# Shaping a minibinder against a Priestia inner spore coat protein

The surface we are covering is a helical face and a neighbouring strand on an inner spore coat protein from Priestia, possibly a single domain of it. Our 64-residue minibinder starts with its first strand paired to that strand and its helices against that face.

Here is the target: MKPFAPLSYYWPSYYMPHPYTYRVPNLPEADIATFQQSLKVIPSTMQSATIFIQRANASPNLIKKIKAAAQESKMNEVKKLILSTGVKTKIDVFYTPDYIKITFIHPDNQFDCCHVSLNIKW

And the starting binder: SISFKVSFPVPFRFGNNETLTLSASGDGDEVARMLRKLKRRLERIAETGNFDDFDELIRAFESN

Folding the sequences together gives this model.
Amino acid sequence: MKPFAPLSYYWPSYYMPHPYTYRVPNLPEADIATFQQSLKVIPSTMQSATIFIQRANASPNLIKKIKAAAQESKMNEVKKLILSTGVKTKIDVFYTPDYIKITFIHPDNQFDCCHVSLNIKW
Amino acid sequence: SISFKVSFPVPFRFGNNETLTLSASGDGDEVARMLRKLKRRLERIAETGNFDDFDELIRAFESN
Repeated sequence: MKPFAPLSYYWPSYYMPHPYTYRVPNLPEADIATFQQSLKVIPSTMQSATIFIQRANASPNLIKKIKAAAQESKMNEVKKLILSTGVKTKIDVFYTPDYIKITFIHPDNQFDCCHVSLNIKW
Repeated sequence: SISFKVSFPVPFRFGNNETLTLSASGDGDEVARMLRKLKRRLERIAETGNFDDFDELIRAFESN
């Protein structure tokens, strides 16, 4: 089945075992420029997410250290541990007892879009 | 399990500009592989300016 257009500011979070897409119509002229700009910024955020995942796979204690810092409400230590993996982008972090969400943001990104986020159950 | 999400505008698919969200989940190796594939294909589209390659990216992503 072909996907429908996603709804960008009402996009629900889904945990899907397979790839999923969803689209919503938008304004014509501005989105061409925004799309071209997004192609300049998204690859670096994907690279940062990949670097983090590869480091976490190589060092199982990394996630444990991050969780321990989060349990002590040490957000600066959580961010320091994530950045220690060598990621080059800005990050935004949100966590609960059940998971951590890490958002990778290109430092030159002027738009409230075009980020890559990871949700990791812990 | 790990899931990822990325959103970006897509100007052409239905004659309207739209925002597309791609998301998937898997183990660390699967997600890393998907992210590397997406990164490489988006870089190619940015270099060529060929939006037909973008439609191929979407179809390949959904078929996995």

Every structure and outcome here is computed, with no experiment behind it. Each step mutates the running best binder and is compared with it.

## p.Ser3His

We begin with p.Ser3His, which is predicted to match the running best. Like serine, histidine in the first strand makes a backbone hydrogen bond to target Asn119, a link that needs no particular side chain. The pose shifts without benefit, so we keep serine.

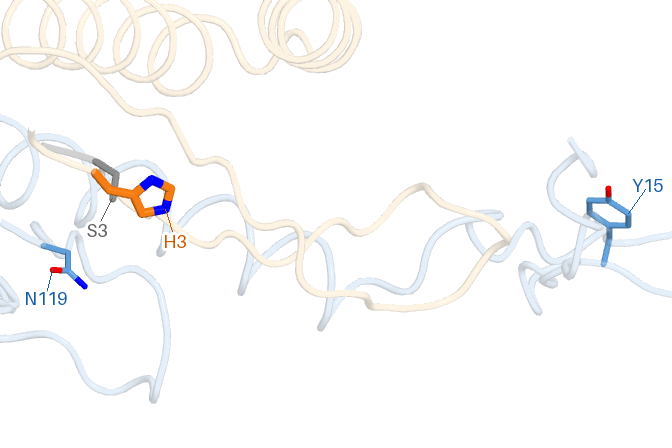
Here p.Ser3His appears with target Tyr15 and Asn119, the old side chain gray, the new orange and the target's residues blue. The close-ups each come from a single predicted structure, whose polar contacts are dashed; some don't hold up in repeat predictions, and the text doesn't count them.

## p.Ala32Val + p.Gly49Met

The predicted effect of p.Ala32Val + p.Gly49Met on affinity is beneficial. In the first helix, alanine only grazes target Thr50 and Ile53, whereas valine sits against both and Gln54. Loop residue 49, previously without a steady partner, now meets target Gln36. Added nonpolar bulk plausibly fills out the interface, though we cannot divide the credit. Both mutations carry forward.

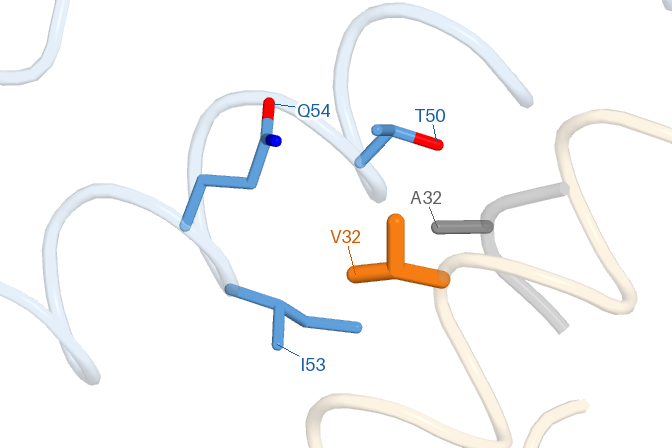
We see p.Ala32Val with target Thr50, Ile53 and Gln54.

## p.Leu35Lys + p.Phe54Leu

Next, p.Leu35Lys + p.Phe54Leu probably binds far more loosely than the running best, by prediction. Leucine in the first helix rests on target Ala49, and phenylalanine in the second on target Phe35; the variant cannot be placed with confidence. Burying a charge or losing an aromatic ring could each be responsible. We keep neither.

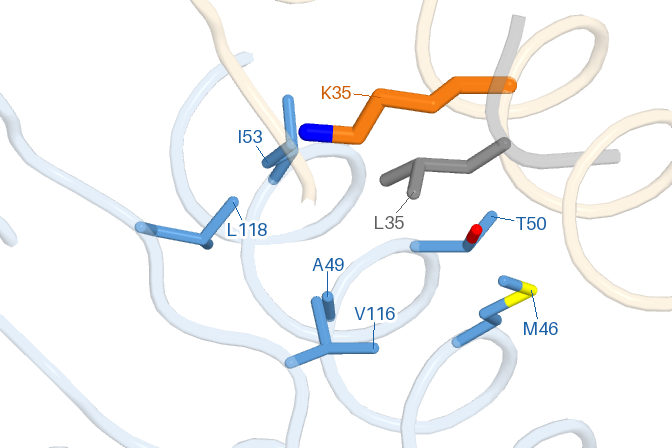
With the variant laid onto the earlier pose, p.Leu35Lys appears among target residues including Met46, Ala49 and Ile53.

## p.Ser1Gly

In the model, p.Ser1Gly outperforms the running best. Either residue at this terminus merely brushes target Asn119, Ile120 and Lys121. As the pose shifts, binder Met49 reaches target Phe35, while binder Pro9 and Leu35 lose contacts. These changes offer no clear explanation, but glycine carries forward.

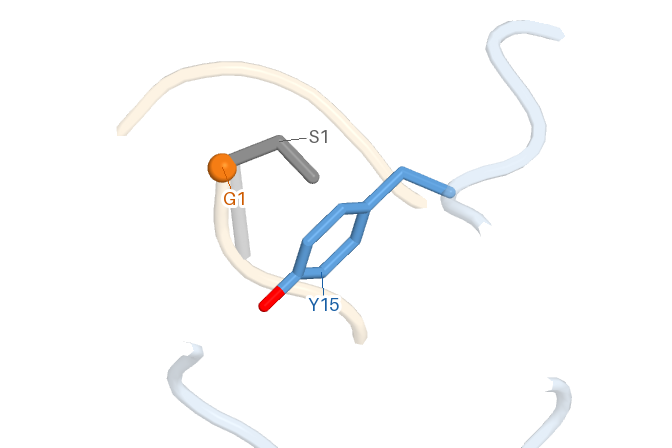
This is p.Ser1Gly with target Tyr15, the old binder laid onto the new pose.

## p.Lys5Glu

No effect on affinity is expected from p.Lys5Glu. This first-strand position keeps its backbone hydrogen bond to target Ser117 despite the reversed charge, suggesting that charge matters little here. Lysine stays.

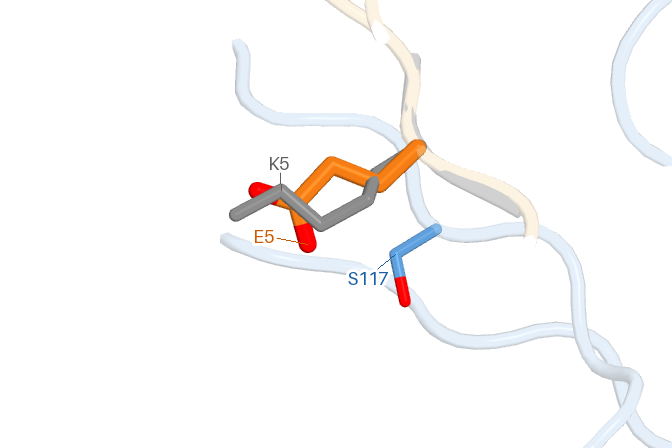
The view shows p.Lys5Glu with target Ser117.

## p.Phe61Trp

The prediction for p.Phe61Trp is probably indistinguishable from the running best. Phenylalanine in the second helix touches target Pro19 and Thr21; the larger tryptophan finds no stable partner. Those contacts may be dispensable, or offset by new ones at binder Ser7 and Leu35. We keep phenylalanine.

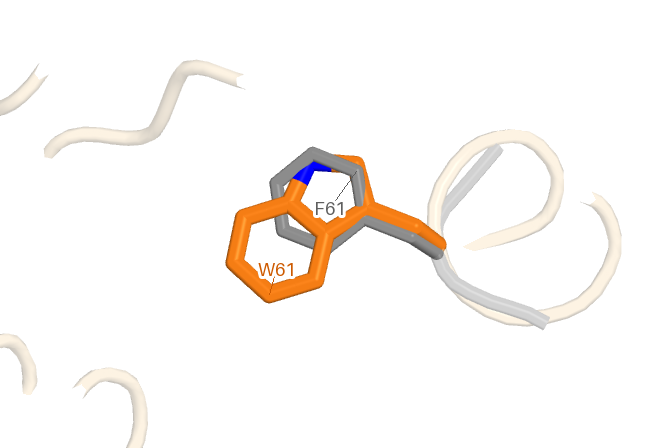
Here is p.Phe61Trp, with no target residue close enough to draw.

## p.Ala24Phe

With p.Ala24Phe, the design matches the running best in the model. Alanine in the second strand touches target Pro19, but phenylalanine makes no lasting contact, so the ring apparently adds no useful surface. Contacts elsewhere come and go, and alanine stays.

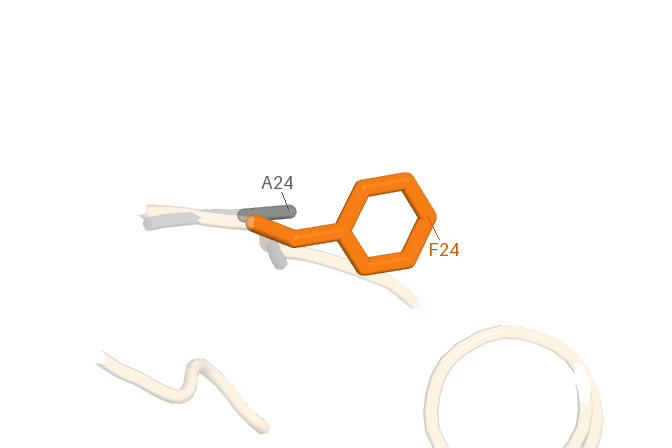
This is p.Ala24Phe, with no target residue near enough to show.

## p.Val10Phe + p.Pro11Leu

For p.Val10Phe + p.Pro11Leu, the computed effect on affinity is detrimental. In the first strand, valine grazes target Asn26, while phenylalanine has no steady partner. Proline touches target Ile32 and Phe35; leucine retains only Phe35. Extra bulk or the loss of proline's rigidity may be the cost, despite added hydrogen bonds at binder Ser7. Both mutations are dropped.

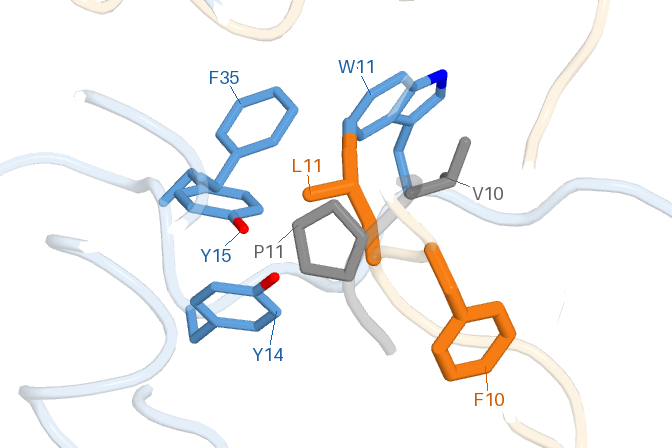
We see p.Val10Phe + p.Pro11Leu with target Trp11, Tyr14, Tyr15 and Phe35.

## p.Thr21Arg

We expect p.Thr21Arg to be looser than the running best. Threonine in the second strand lies against target Tyr22 and shares a backbone hydrogen bond with it; arginine keeps neither interaction. A compact, branched residue may support that pairing better than a long, charged one. Threonine stays.

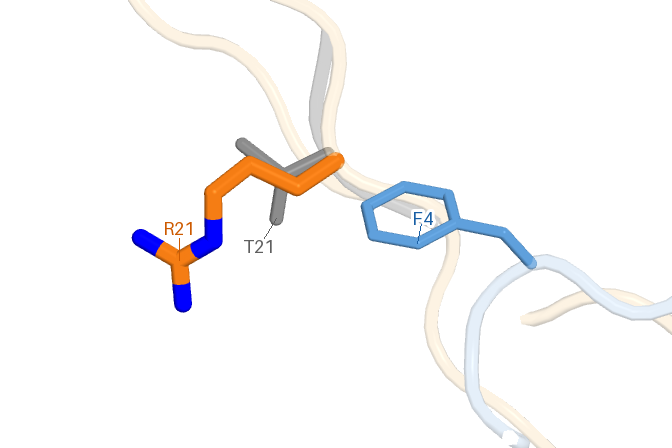
The close-up shows p.Thr21Arg with target Phe4.

## p.Lys5Val

By prediction, p.Lys5Val is level with the running best. The backbone bond to target Ser117 again survives. Positive, negative and nonpolar side chains all fare alike, so this position seems to contribute through its backbone. We keep lysine.

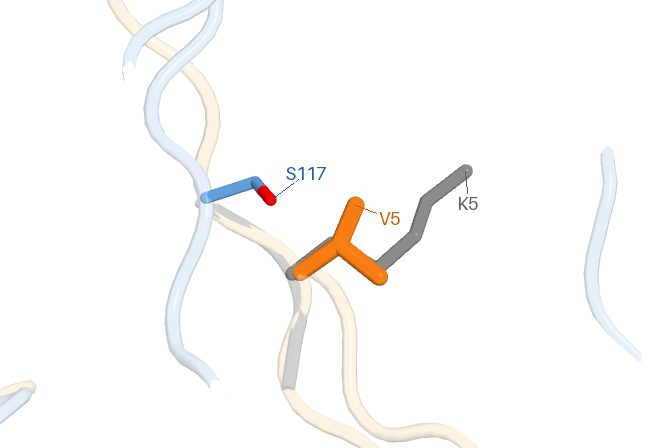
Here p.Lys5Val appears with target Ser117.

## p.Leu38Tyr

From p.Leu38Tyr we expect no change in affinity. Leucine and tyrosine both rest on target Met46 from the first helix, and that flexible side chain may accommodate either shape. Binder Val6 and Phe8 gain contacts while Met49 loses one. Leucine stays.

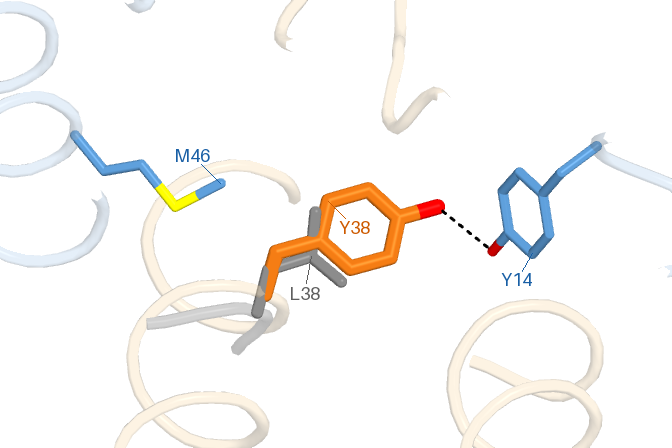
This is p.Leu38Tyr with target Tyr14 and Met46.

## p.Glu18Leu + p.Lys39Ala

The modelled p.Glu18Leu + p.Lys39Ala variant is probably looser than the running best. Glutamate in the second strand forms a salt bridge with target Arg23 and a backbone hydrogen bond to Asn26; leucine loses both. In the first helix, alanine keeps lysine's contacts with target Pro43 and Met46 but no longer reaches Gln47. Either loss could matter, and we keep neither mutation.

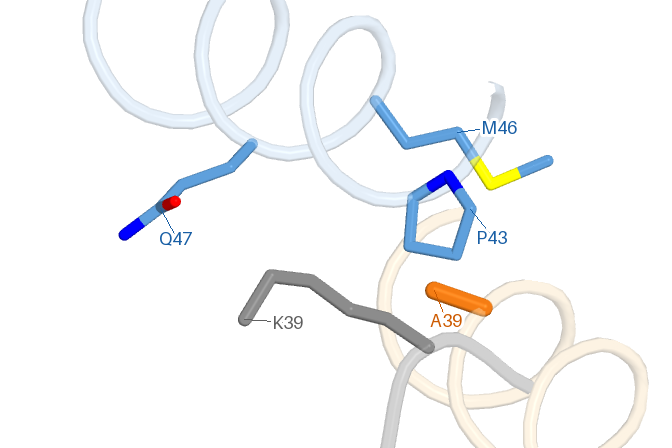
We see p.Lys39Ala with target Pro43, Met46 and Gln47.

## p.Pro9Asn

The calculation has p.Pro9Asn outperforming the running best. This first-strand residue trades target Thr34 and Ser38 for Cys113. Nearby, binder Ser7 adds hydrogen bonds to the backbone of target Cys114 and His115, and binder Phe8 reaches target Leu39. Removing proline's ring may let the strands pair more fully, although similar bonds appeared earlier without a net gain. Asparagine carries forward.

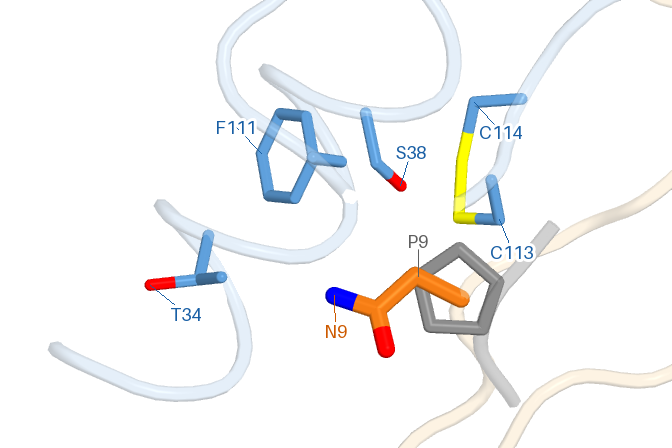
Here is p.Pro9Asn with target Thr34, Ser38, Phe111, Cys113 and Cys114.

## p.Ala46Tyr

The predicted effect of p.Ala46Tyr on affinity is strongly detrimental. Alanine in the first helix sits against target Leu39, with a backbone hydrogen bond to target Gln36. Tyrosine touches target Leu39 and Lys40 but loses that bond. Binder Leu42 also leaves target Leu39 and Ile42, and binder Ser7 loses a strand-pairing bond. The ring seems to wedge the surfaces apart, so alanine stays.

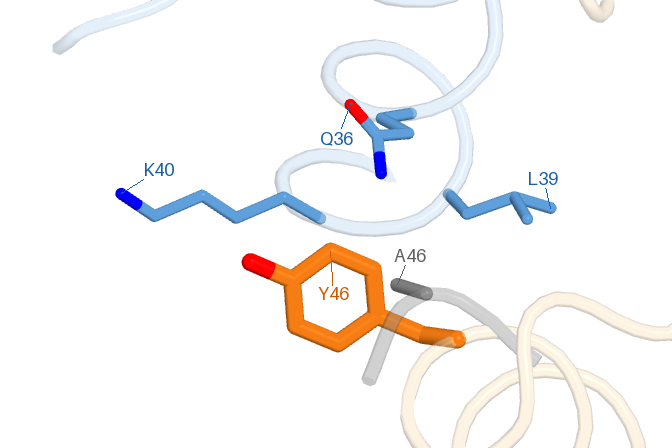
The view shows p.Ala46Tyr with target Gln36, Leu39 and Lys40.

## p.Ser7Thr + p.Ala46Tyr

We expect p.Ser7Thr + p.Ala46Tyr to be far looser than the running best. Serine bonds to the backbone of target Cys114 and His115, whereas threonine pairs with target Ser117, suggesting a slipped strand. Tyrosine again meets target Leu39 and Lys40. Since it causes a large drop alone, we can say only that threonine does not rescue it. Neither is kept.

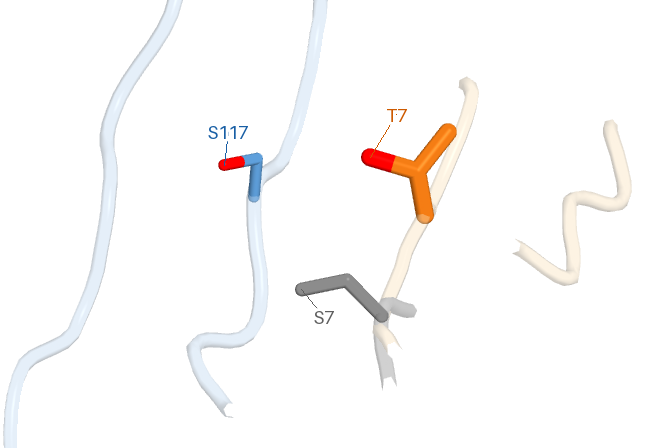
This is p.Ser7Thr with target Ser117.

## p.Val10Ala

In the model, p.Val10Ala underperforms the running best. Valine now only skims target Trp11 and Phe35, and alanine has no steady contact. Binder Asn9 and Leu42 lose contacts too. Valine's branched shape may steady the first strand, which would also fit the phenylalanine variant, though that carries a second mutation. We keep valine.

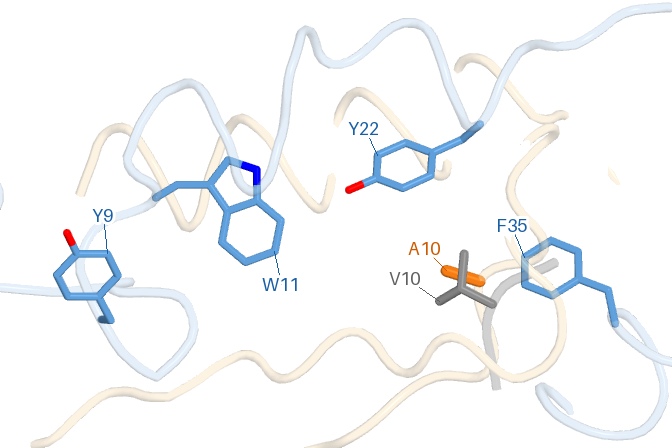
We see p.Val10Ala with target Tyr9, Trp11, Tyr22 and Phe35.

## p.Leu42Met

For p.Leu42Met, the computed effect on affinity is detrimental. From the first helix, leucine nestles among target Leu39, Ile42, Pro43 and Met46; methionine retains only Leu39 and Met46. Its unbranched chain probably fills the site less well, and a new salt bridge from binder Asp55 to target Arg23 does not compensate. Leucine stays.

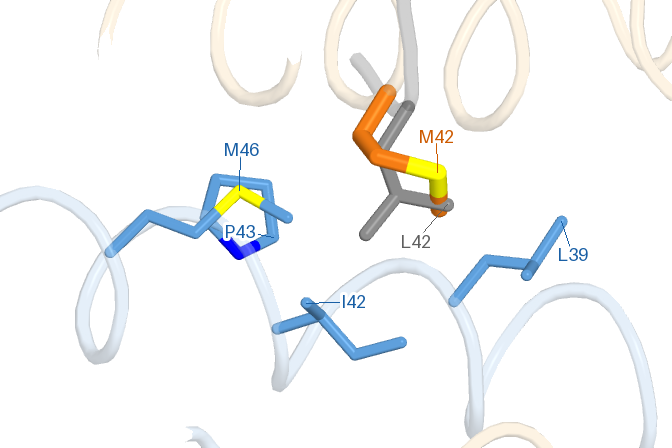
Here p.Leu42Met appears with target Leu39, Ile42, Pro43 and Met46.

## What this target wants

The best design carries p.Ser1Gly + p.Pro9Asn + p.Ala32Val + p.Gly49Met. It is predicted to be far better than the start, with a confidently modelled interface.

Its sequence is: GISFKVSFNVPFRFGNNETLTLSASGDGDEVVRMLRKLKRRLERIAETMNFDDFDELIRAFESN

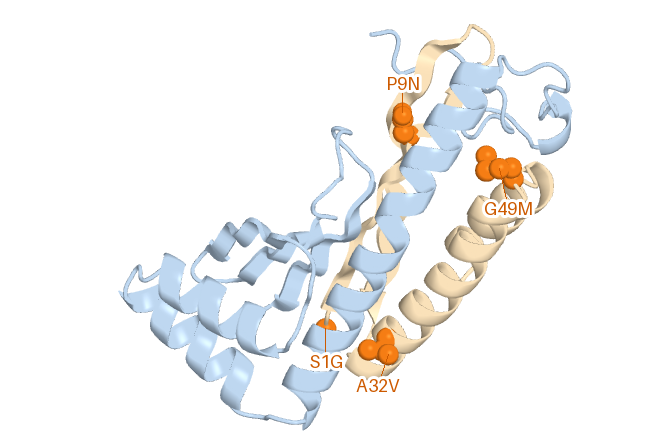
The whole final complex shows the target in pale blue, the binder in pale orange and the changed side chains as orange spheres.

The predictions favor a paired strand beside a closely fitted nonpolar face. Binder residues 3, 5 and 7 bond to the backbone of target Asn119, Ser117, His115 and Cys114, and positions 3 and 5 tolerate the side chains tried. Binder Ile2, Val6 and Phe8 supply nonpolar packing. Asparagine is favored over proline at binder position 9, valine at 10 and, for unclear reasons, glycine at 1.

Along the target's helical face, the models favor branched leucine at binder position 42 and small alanine at 46, while 38 accepts leucine or tyrosine. Binder Val32 and Met49 help as a pair, Val32 beside Leu35 near target Thr50. Binder Pro11, Met49, Phe51 and Phe54 gather around target Phe35.

Above all, the predictions argue against tyrosine at binder position 46 and against combining lysine at 35 with leucine at 54. They also disfavor arginine at 21, alanine at 10, methionine at 42, and the paired replacements of Val10 and Pro11 or Glu18 and Lys39.